# Side-chain replacements in a nanobody against a viral YqeY-like protein

Target, a viral YqeY-like protein: MIREKIDNLIKQAMLDKDQPRTEVLRAIKNEFLVYQTAKNAKPLDDAAEIAILNKMMKQRKDSAEQYKQAGRLDLESNEIYEISFISTFLPRKATVEDIENALFEVMLEKGWASIKSGPQIPKKCMGEAIKAAKEKLSNVDGKELSDIVKTYLE

Starting nanobody (VHH): QVQLQESGGGLVQAGGSLRLSCAASGSISSIAFTGWYRQAPGKQRELLASISNDDLTSYADSVKDRFTISRDNAKNTVYLQINSLKPEDTAVYYCNSDFNEGPGVLDGYWGQGTQVTVSS

The two are predicted to dock like this:
């Protein structure tokens, strides 16, 4: 996925003299290197790339909040730029609508829907619902998915 | 070819409000990140507010209690609500939007600007 392209992407960003883009690309490469050289490292596969990129985005959200509290709009906006840039490597994050649509498909497949009462998930089936919905979504926040599933429990 | 068009500016009395729009055309890509800027005559362009496609917002301290940035993905449009306007808010207001054109590609574009004039 990205690991095969990262050196070319950095080279192109440097040729374009796009320093902000170069810096975030180098940060991505560095995180991949840290992962690959860790003690007992597992192979850097597509799932590991996605996990690393999501972690990097979360770290930048935390930094942006700190810069906001410090009144540093310039630094806050740079963190937000990096979040937007990193997200270009990810499948589009599932929206609430995407999650609900996937969940409604699961409810129909499992027979948890009723014309009279609307969709209702048996409480014992929460984990099954989360797993099934997650399989229909390419990029979803686990907490957001869990929270939405809870709103449809019996 | 991507184009951004600001609208919603005009002449308004102090204390008034305007809603500025930044509408994108010519791209099938959605807006990934937008900054609203302003430039008064003889001054540097200054960043006022920004918003990501995940609704993460930021504001300059000078405007954070009066300005609100928002977006409508269905219309590919970003808004800046500007309230309690003062004569010192008189400026040309610009949007700058980045579009996700593929992995590792954010392409940025500027709008033409919309004039806001606040009379005392």
């Amino acid at each position: 996925m990205i690991r095969e392209k990262i050196d070319n992407l950095i080279k192109q960003a440097m040729l374009d003299k796009d320093q902000p883009r170069t810096e975030v690309l180098r940060a991505i490469k560095n995180e991949f290197l840290v992962y690959q050289t860790a003690k007992n490292a597992k192979p850097l596969d597509d799932a590991a790339e996605i996990a690393i990129l999501n972690k990097m985005m979360k770290q930048r959200k935390d930094s942006a909040e700190q810069y906001k509290q410090a009144g540093r709009l310039d630094l806050e906006s740079n963190e937000i730029y990096e979040i937007s840039f990193i997200s270009t490597f990810l499948p589009r994050k599932a929206t609430v609508e995407d999650i609900e649509n996937a969940l409604f498909e699961v409810m129909l497949e499992k027979g948890w829907a009723s014309i009279k009462s609307g969709p209702q998930i048996p409480k014992k089936c929460m984990g099954e619902a989360i797993k099934a919905a997650k399989e229909k979504l390419s990029n979803v926040d686990g907490k957001e998915l869990s929270d939405i599933v809870k709103t449809y429990l019996e | 070819q991507v184009q951004l068009q600001e609208s919603g500016g005009g002449l308004v009395q102090a204390g008034g409000s305007l809603r500025l729009s930044c509408a994108a055309s010519g791209s099938i890509s959605s807006i990934a990140f937008t900054g609203w800027y302003r430039q008064a005559p003889g001054k540097q362009r200054e960043l006022l507010a920004s918003i990501s496609n995940d609704d993460l917002t930021s504001y300059a301290d000078s405007v954070k209690d009066r300005f609100t940035i928002s977006r409508d993905n269905a219309k590919n449009t970003v808004y800046l609500q500007i309230n309690s306007l003062k004569p010192e808010d008189t400026a040309v207001y610009y949007c700058n939007s980045d579009f996700n054109e593929g992995p590792g590609v954010l392409d940025g574009y500027w709008g033409q600007g919309t004039q806001v004039t606040v009379s005392s």

The site is largely helical, with target residues L73, I80, Y81, F85 and F89 among the polar K68, E76, S77, S84 and T88. Numbering is sequential along each chain and follows no antibody scheme. All structures and binding outcomes are computer predictions, not measurements. Each step makes replacements in the template, the best nanobody so far, which is kept unless a variant improves on it.

## Step 1: G104V, L106S

In CDR3, G104 makes a backbone hydrogen bond to target T88, and L106 rests against target Y81, S84, F85 and T88. Predicted affinity falls sharply. No reliable pose emerges, perhaps because valine strains the loop or serine gives up hydrophobic packing.

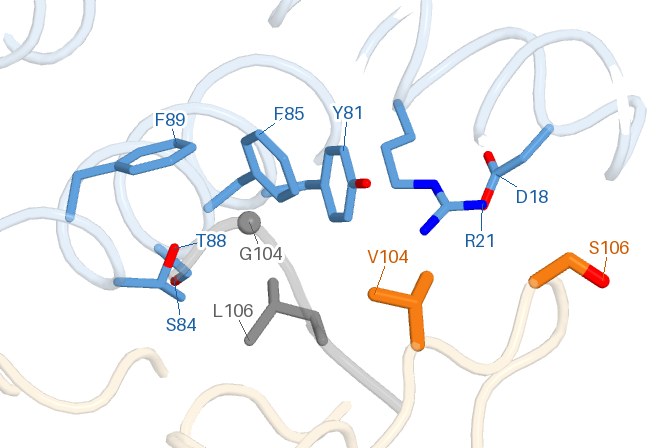
L106S and G104V on the template's pose near target Y81, F85 and T88, with old side chains gray, new ones orange and target residues blue. In every panel, a dashed line is a polar contact in that particular model; the description keeps to bonds found in a majority of the models.

## Step 2: A32T, G104F

A32 in CDR1 grazes target S84, while G104 bonds to target T88. The pair is predicted to be severely damaging. The model cannot place this variant confidently, and a ring may be too large for the glycine's position.

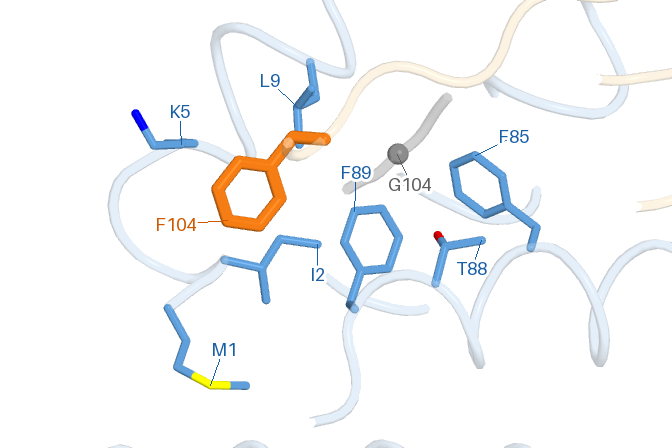
G104F near target F85, T88 and F89.

## Step 3: F33Y

F33 in CDR1 lies against target I80. Predicted affinity is essentially unchanged. Tyrosine keeps the contact, so its hydroxyl seems to add little.

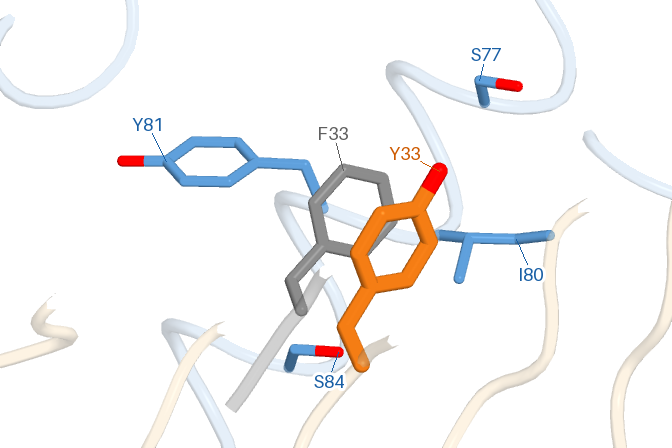
F33Y near target I80, Y81 and S84.

## Step 4: N53I, G104N, L106I

N53 in CDR2 has no steady partner, whereas G104 and L106 both meet target T88. Predicted affinity falls steeply. The pose is uncertain, and the CDR3 replacements are the likelier cause because they alter existing contacts.

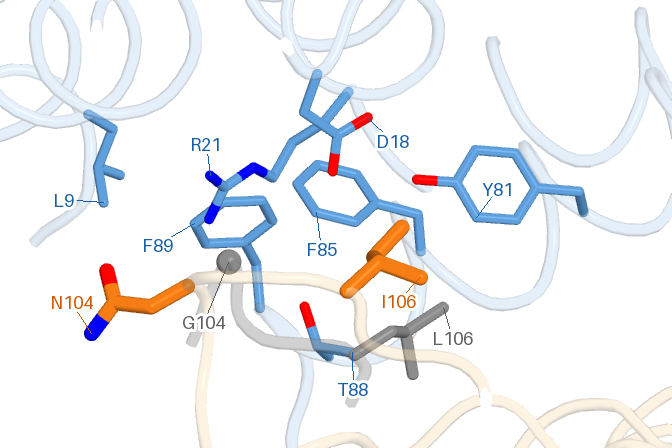
L106I and G104N on the template's pose near target Y81, F85 and T88.

## Step 5: L56F, G102A, L106I

L56 in CDR2 contacts target I80, G102 brushes target T88, and L106 covers target Y81 and F85. Together the replacements are predicted to be very damaging. Without a dependable pose, their effects cannot be separated.

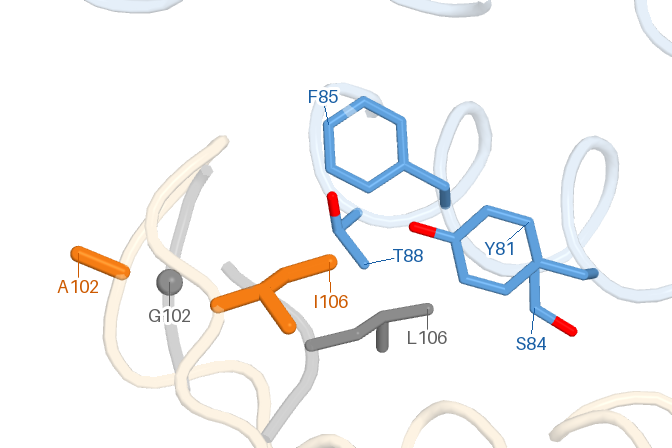
L106I and G102A near target Y81, F85 and T88.

## Step 6: L56D, V105A

L56 leans on target I80, and V105 lightly touches target F85 and T88. A large fall in predicted affinity follows. No clear pose forms; both replacements remove nonpolar surface, which may support the interface or the loop's shape.

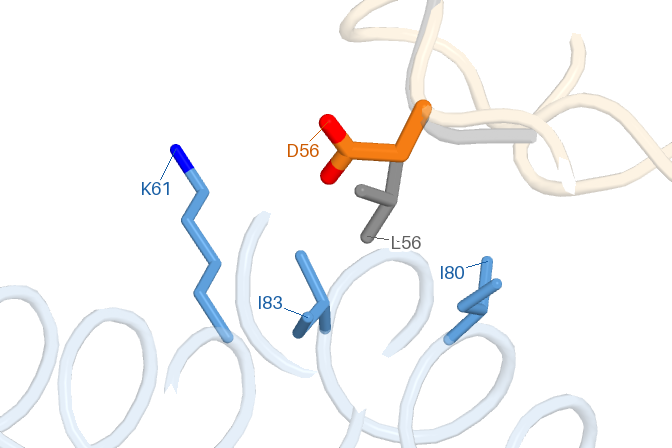
L56D on the template's pose near target K61, I80 and I83.

## Step 7: L56D, Y59F

L56 leans on target I80, and Y59 in CDR2 skims target L73 and E76. This pair is predicted to be advantageous and enters the template. D56 has no steady contact here, F59 still skims L73, and binder S58 now hydrogen-bonds to target E76 instead of simply resting on it. Aspartate is therefore acceptable at 56, which points to V105A in step 6, unless Y59F compensates here.

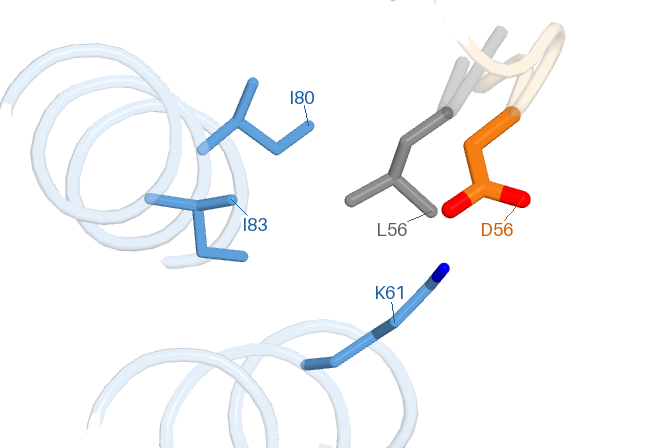
L56D near target K61, I80 and I83.

## Step 8: F59I, P103T, G104A

F59 grazes target L73, P103 sits against target F89, and G104 bonds to target T88. Predicted affinity falls far below the template's. The pose is unresolved, possibly because proline and glycine together set the shape of CDR3.

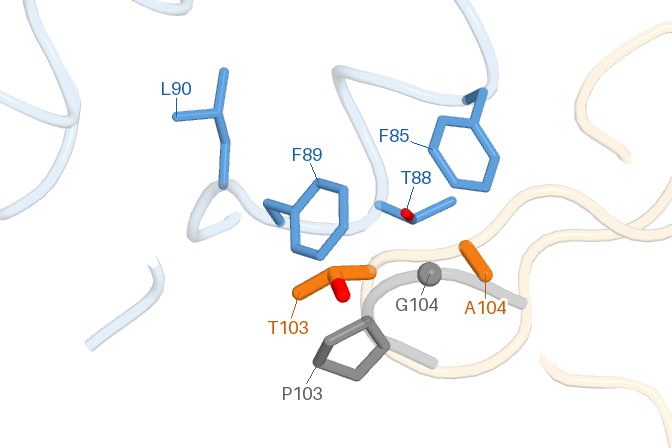
G104A and P103T on the template's pose near target F85, T88 and F89.

## Step 9: T57D, N100Q, G104Q

T57 makes a backbone hydrogen bond to target K68, while N100 and G104 both engage target T88. The set is predicted to be highly damaging. As with every earlier loss of G104, no trustworthy pose remains.

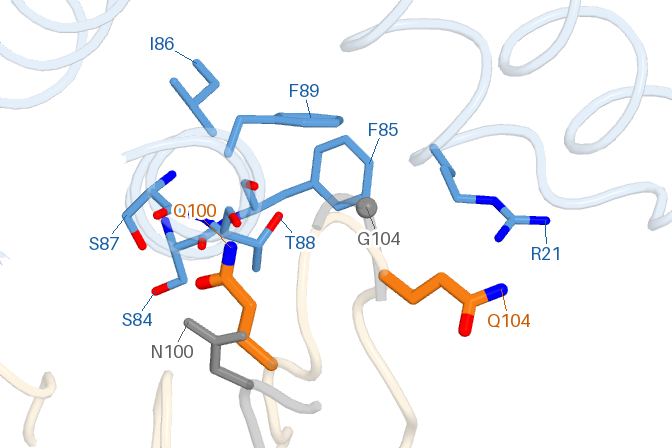
G104Q and N100Q on the template's pose near target S87, T88 and F89.

## Step 10: L106I

L106 nestles among target Y81, S84, F85 and T88. With this replacement alone, predicted affinity falls sharply. The pose becomes unreliable, suggesting that the patch needs leucine's shape: isoleucine is similarly hydrophobic but branches closer to the backbone. This could suffice to explain steps 4 and 5.

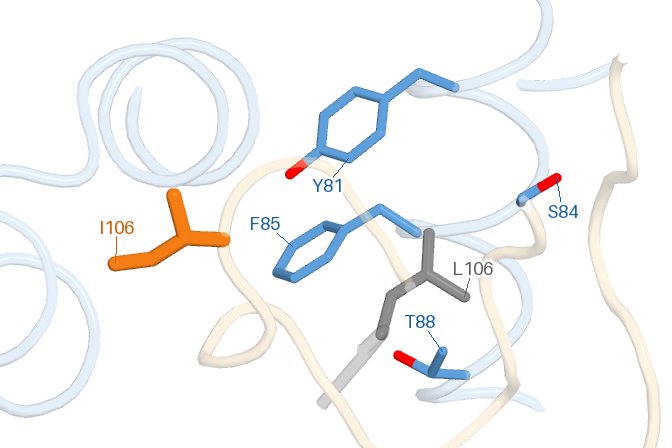
L106I on the template's pose near target Y81, S84, F85 and T88.

## Step 11: D56S, P103R, G104N

D56 lacks a steady partner, P103 meets target F89, and G104 bonds to target T88. The predicted damage is severe. The model settles on no pose, again consistent with a disturbed CDR3 loop.

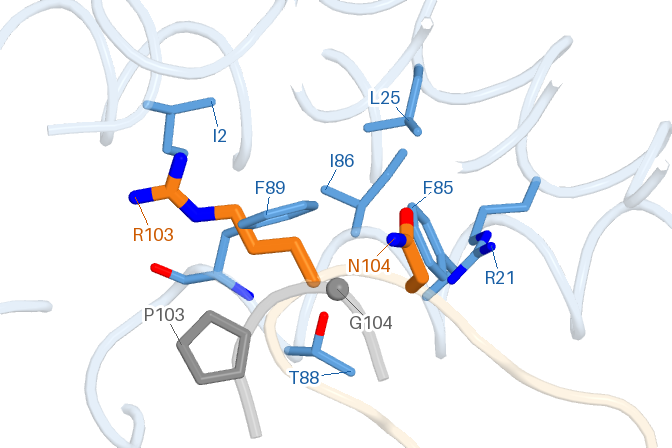
P103R and G104N on the template's pose near target F85, T88 and F89.

## Step 12: F33M, D98N, D107N

F33 contacts target I80; in CDR3, D98 just reaches target Y81 and D107 has no steady partner. Predicted affinity rises, and all three replacements are carried forward. M33 retains the I80 contact, while neither asparagine touches the target consistently. The contacts do not explain the gain, though removing two negative charges may help.

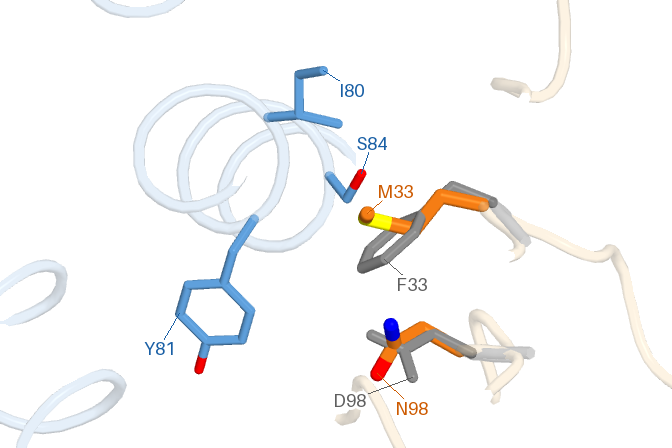
F33M and D98N near target I80, Y81 and S84.

## Step 13: T57E, F59M, P103F

T57 bonds to target K68, F59 brushes target L73, and P103 rests on target F89. The combination is predicted to be damaging. Positions 57 and 59 keep their contacts, and F103 adds target M1, I2 and K5 plus a bond between its backbone and T88's. However, the template's salt bridge between binder D56 and target K68 disappears, which may outweigh the added packing.

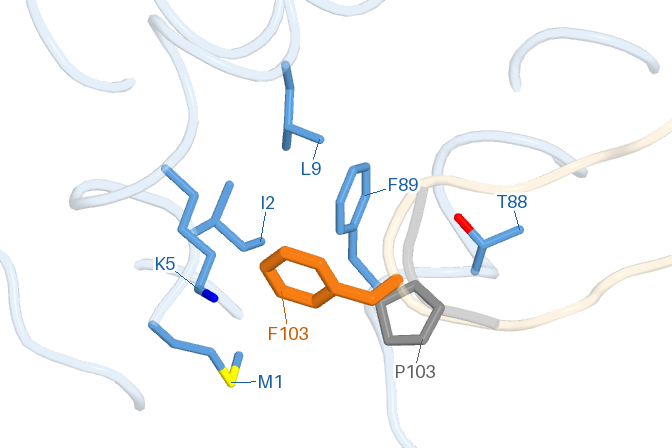
P103F near target M1, I2, K5 and F89.

## Step 14: S50N, F59L, P103D

S50 and F59 in CDR2 both graze target L73, and P103 lies on target F89. These replacements are predicted to be tolerated, without a gain, so the template stands. D103 trades the F89 contact for a backbone bond with target T88, and binder M33 reaches target Y81, but binder D56 approaches the like-charged target E65. Gains and losses may cancel.

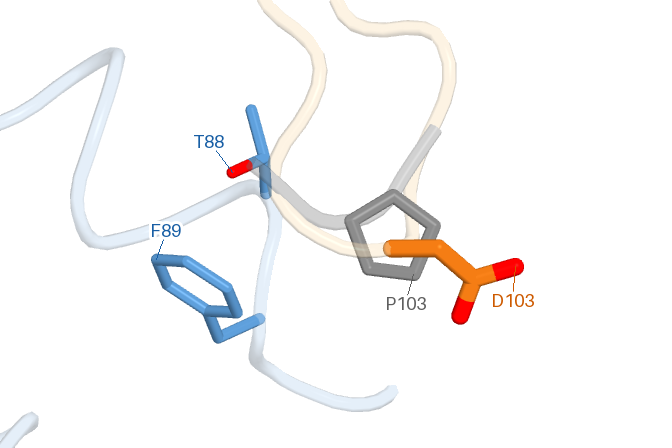
P103D near target T88 and F89.

## Step 15: M33F

M33 touches target I80. Restoring phenylalanine is predicted to be advantageous, and the variant becomes the template. The ring spans target I80, Y81 and S84, probably filling this surface better than methionine, although binder L106 loses its packing against target T88. The gain in step 12 thus likely comes from D98N, D107N or both.

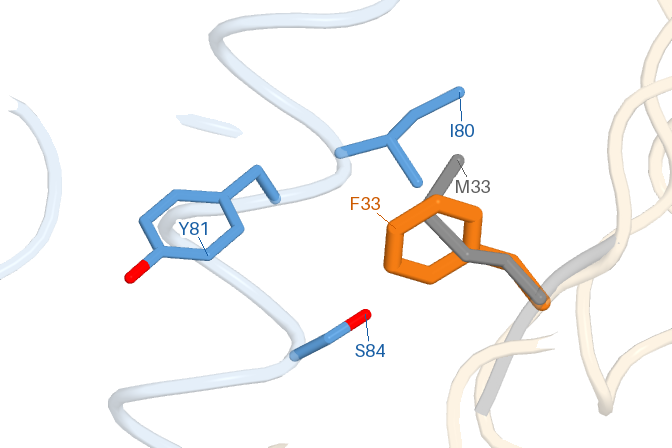
M33F near target I80, Y81 and S84.

## Step 16: N100D

N100 sits against target T88. Predicted affinity holds about level. The similarly shaped aspartate keeps the contact, so charge appears to matter little here.

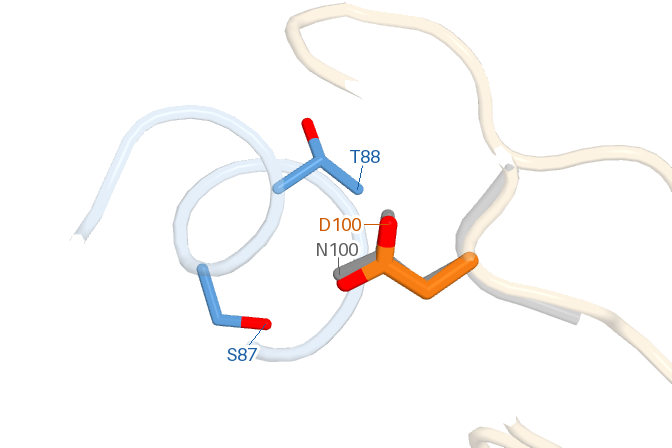
N100D near target S87 and T88.

## Step 17: D56S, G102K

D56 forms a salt bridge with target K68 while lying near target E65 and E76; G102 skims target T88. Predicted affinity falls. S56 has no steady contact and K102 still only skims T88, so the lost bridge is a plausible cause, though losing the flexible glycine may contribute.

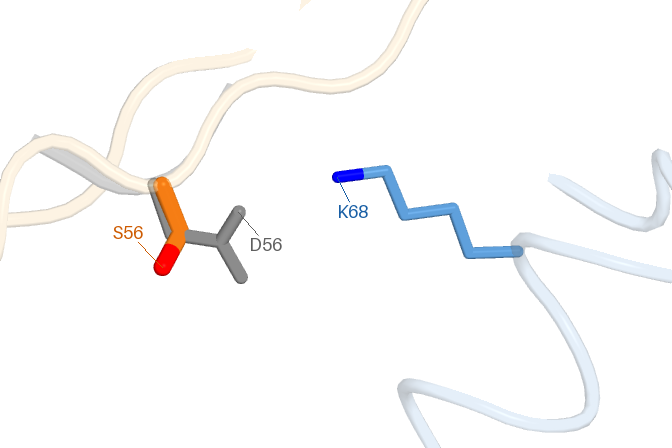
D56S near target K68.

## Step 18: G104I

G104 makes its backbone hydrogen bond to target T88. Isoleucine is predicted to be severely damaging. No reliable pose survives, and here the effect belongs to position 104 alone. The loop probably needs glycine's small size or backbone freedom, in keeping with every other variant at this position.

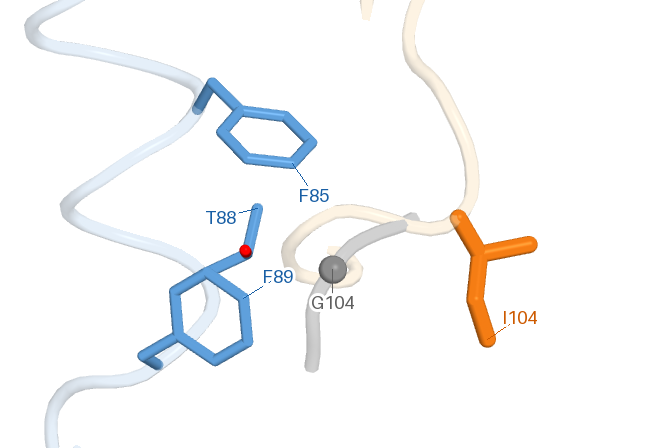
G104I on the template's pose near target F85, T88 and F89.

## The resulting design and the target's preferences

The best design comes from step 15 and carries L56D, Y59F, D98N and D107N. Its predicted affinity is far above the starting nanobody's, and its interface is modelled with confidence.

Final nanobody: QVQLQESGGGLVQAGGSLRLSCAASGSISSIAFTGWYRQAPGKQRELLASISNDDDTSFADSVKDRFTISRDNAKNTVYLQINSLKPEDTAVYYCNSNFNEGPGVLNGYWGQGTQVTVSS

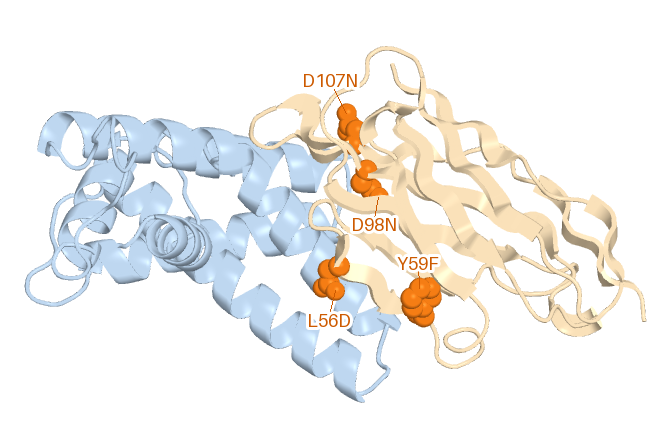
The final complex, with the target pale blue, the nanobody pale orange and side chains that differ from the start as orange spheres.

The predictions favor a CDR3 with glycine at 104, bonded through its backbone to target T88, and leucine at 106 against target Y81, S84 and F85. They also favor an aromatic ring at binder position 33, over target I80. In CDR2, the preferred design pairs D56 and the backbone of T57 with target K68, and S58 with target E76, while framework L47 covers target L73. Neutral residues at binder positions 98 and 107 appear helpful, though they are tested only together. Binder position 100 accepts asparagine or aspartate, and no variant that replaces P103, against target F89, improves on its template.

The predictions argue most strongly against adding a side chain at 104 or exchanging L106, even for isoleucine, and more tentatively against shrinking V105 or removing the acid at 56.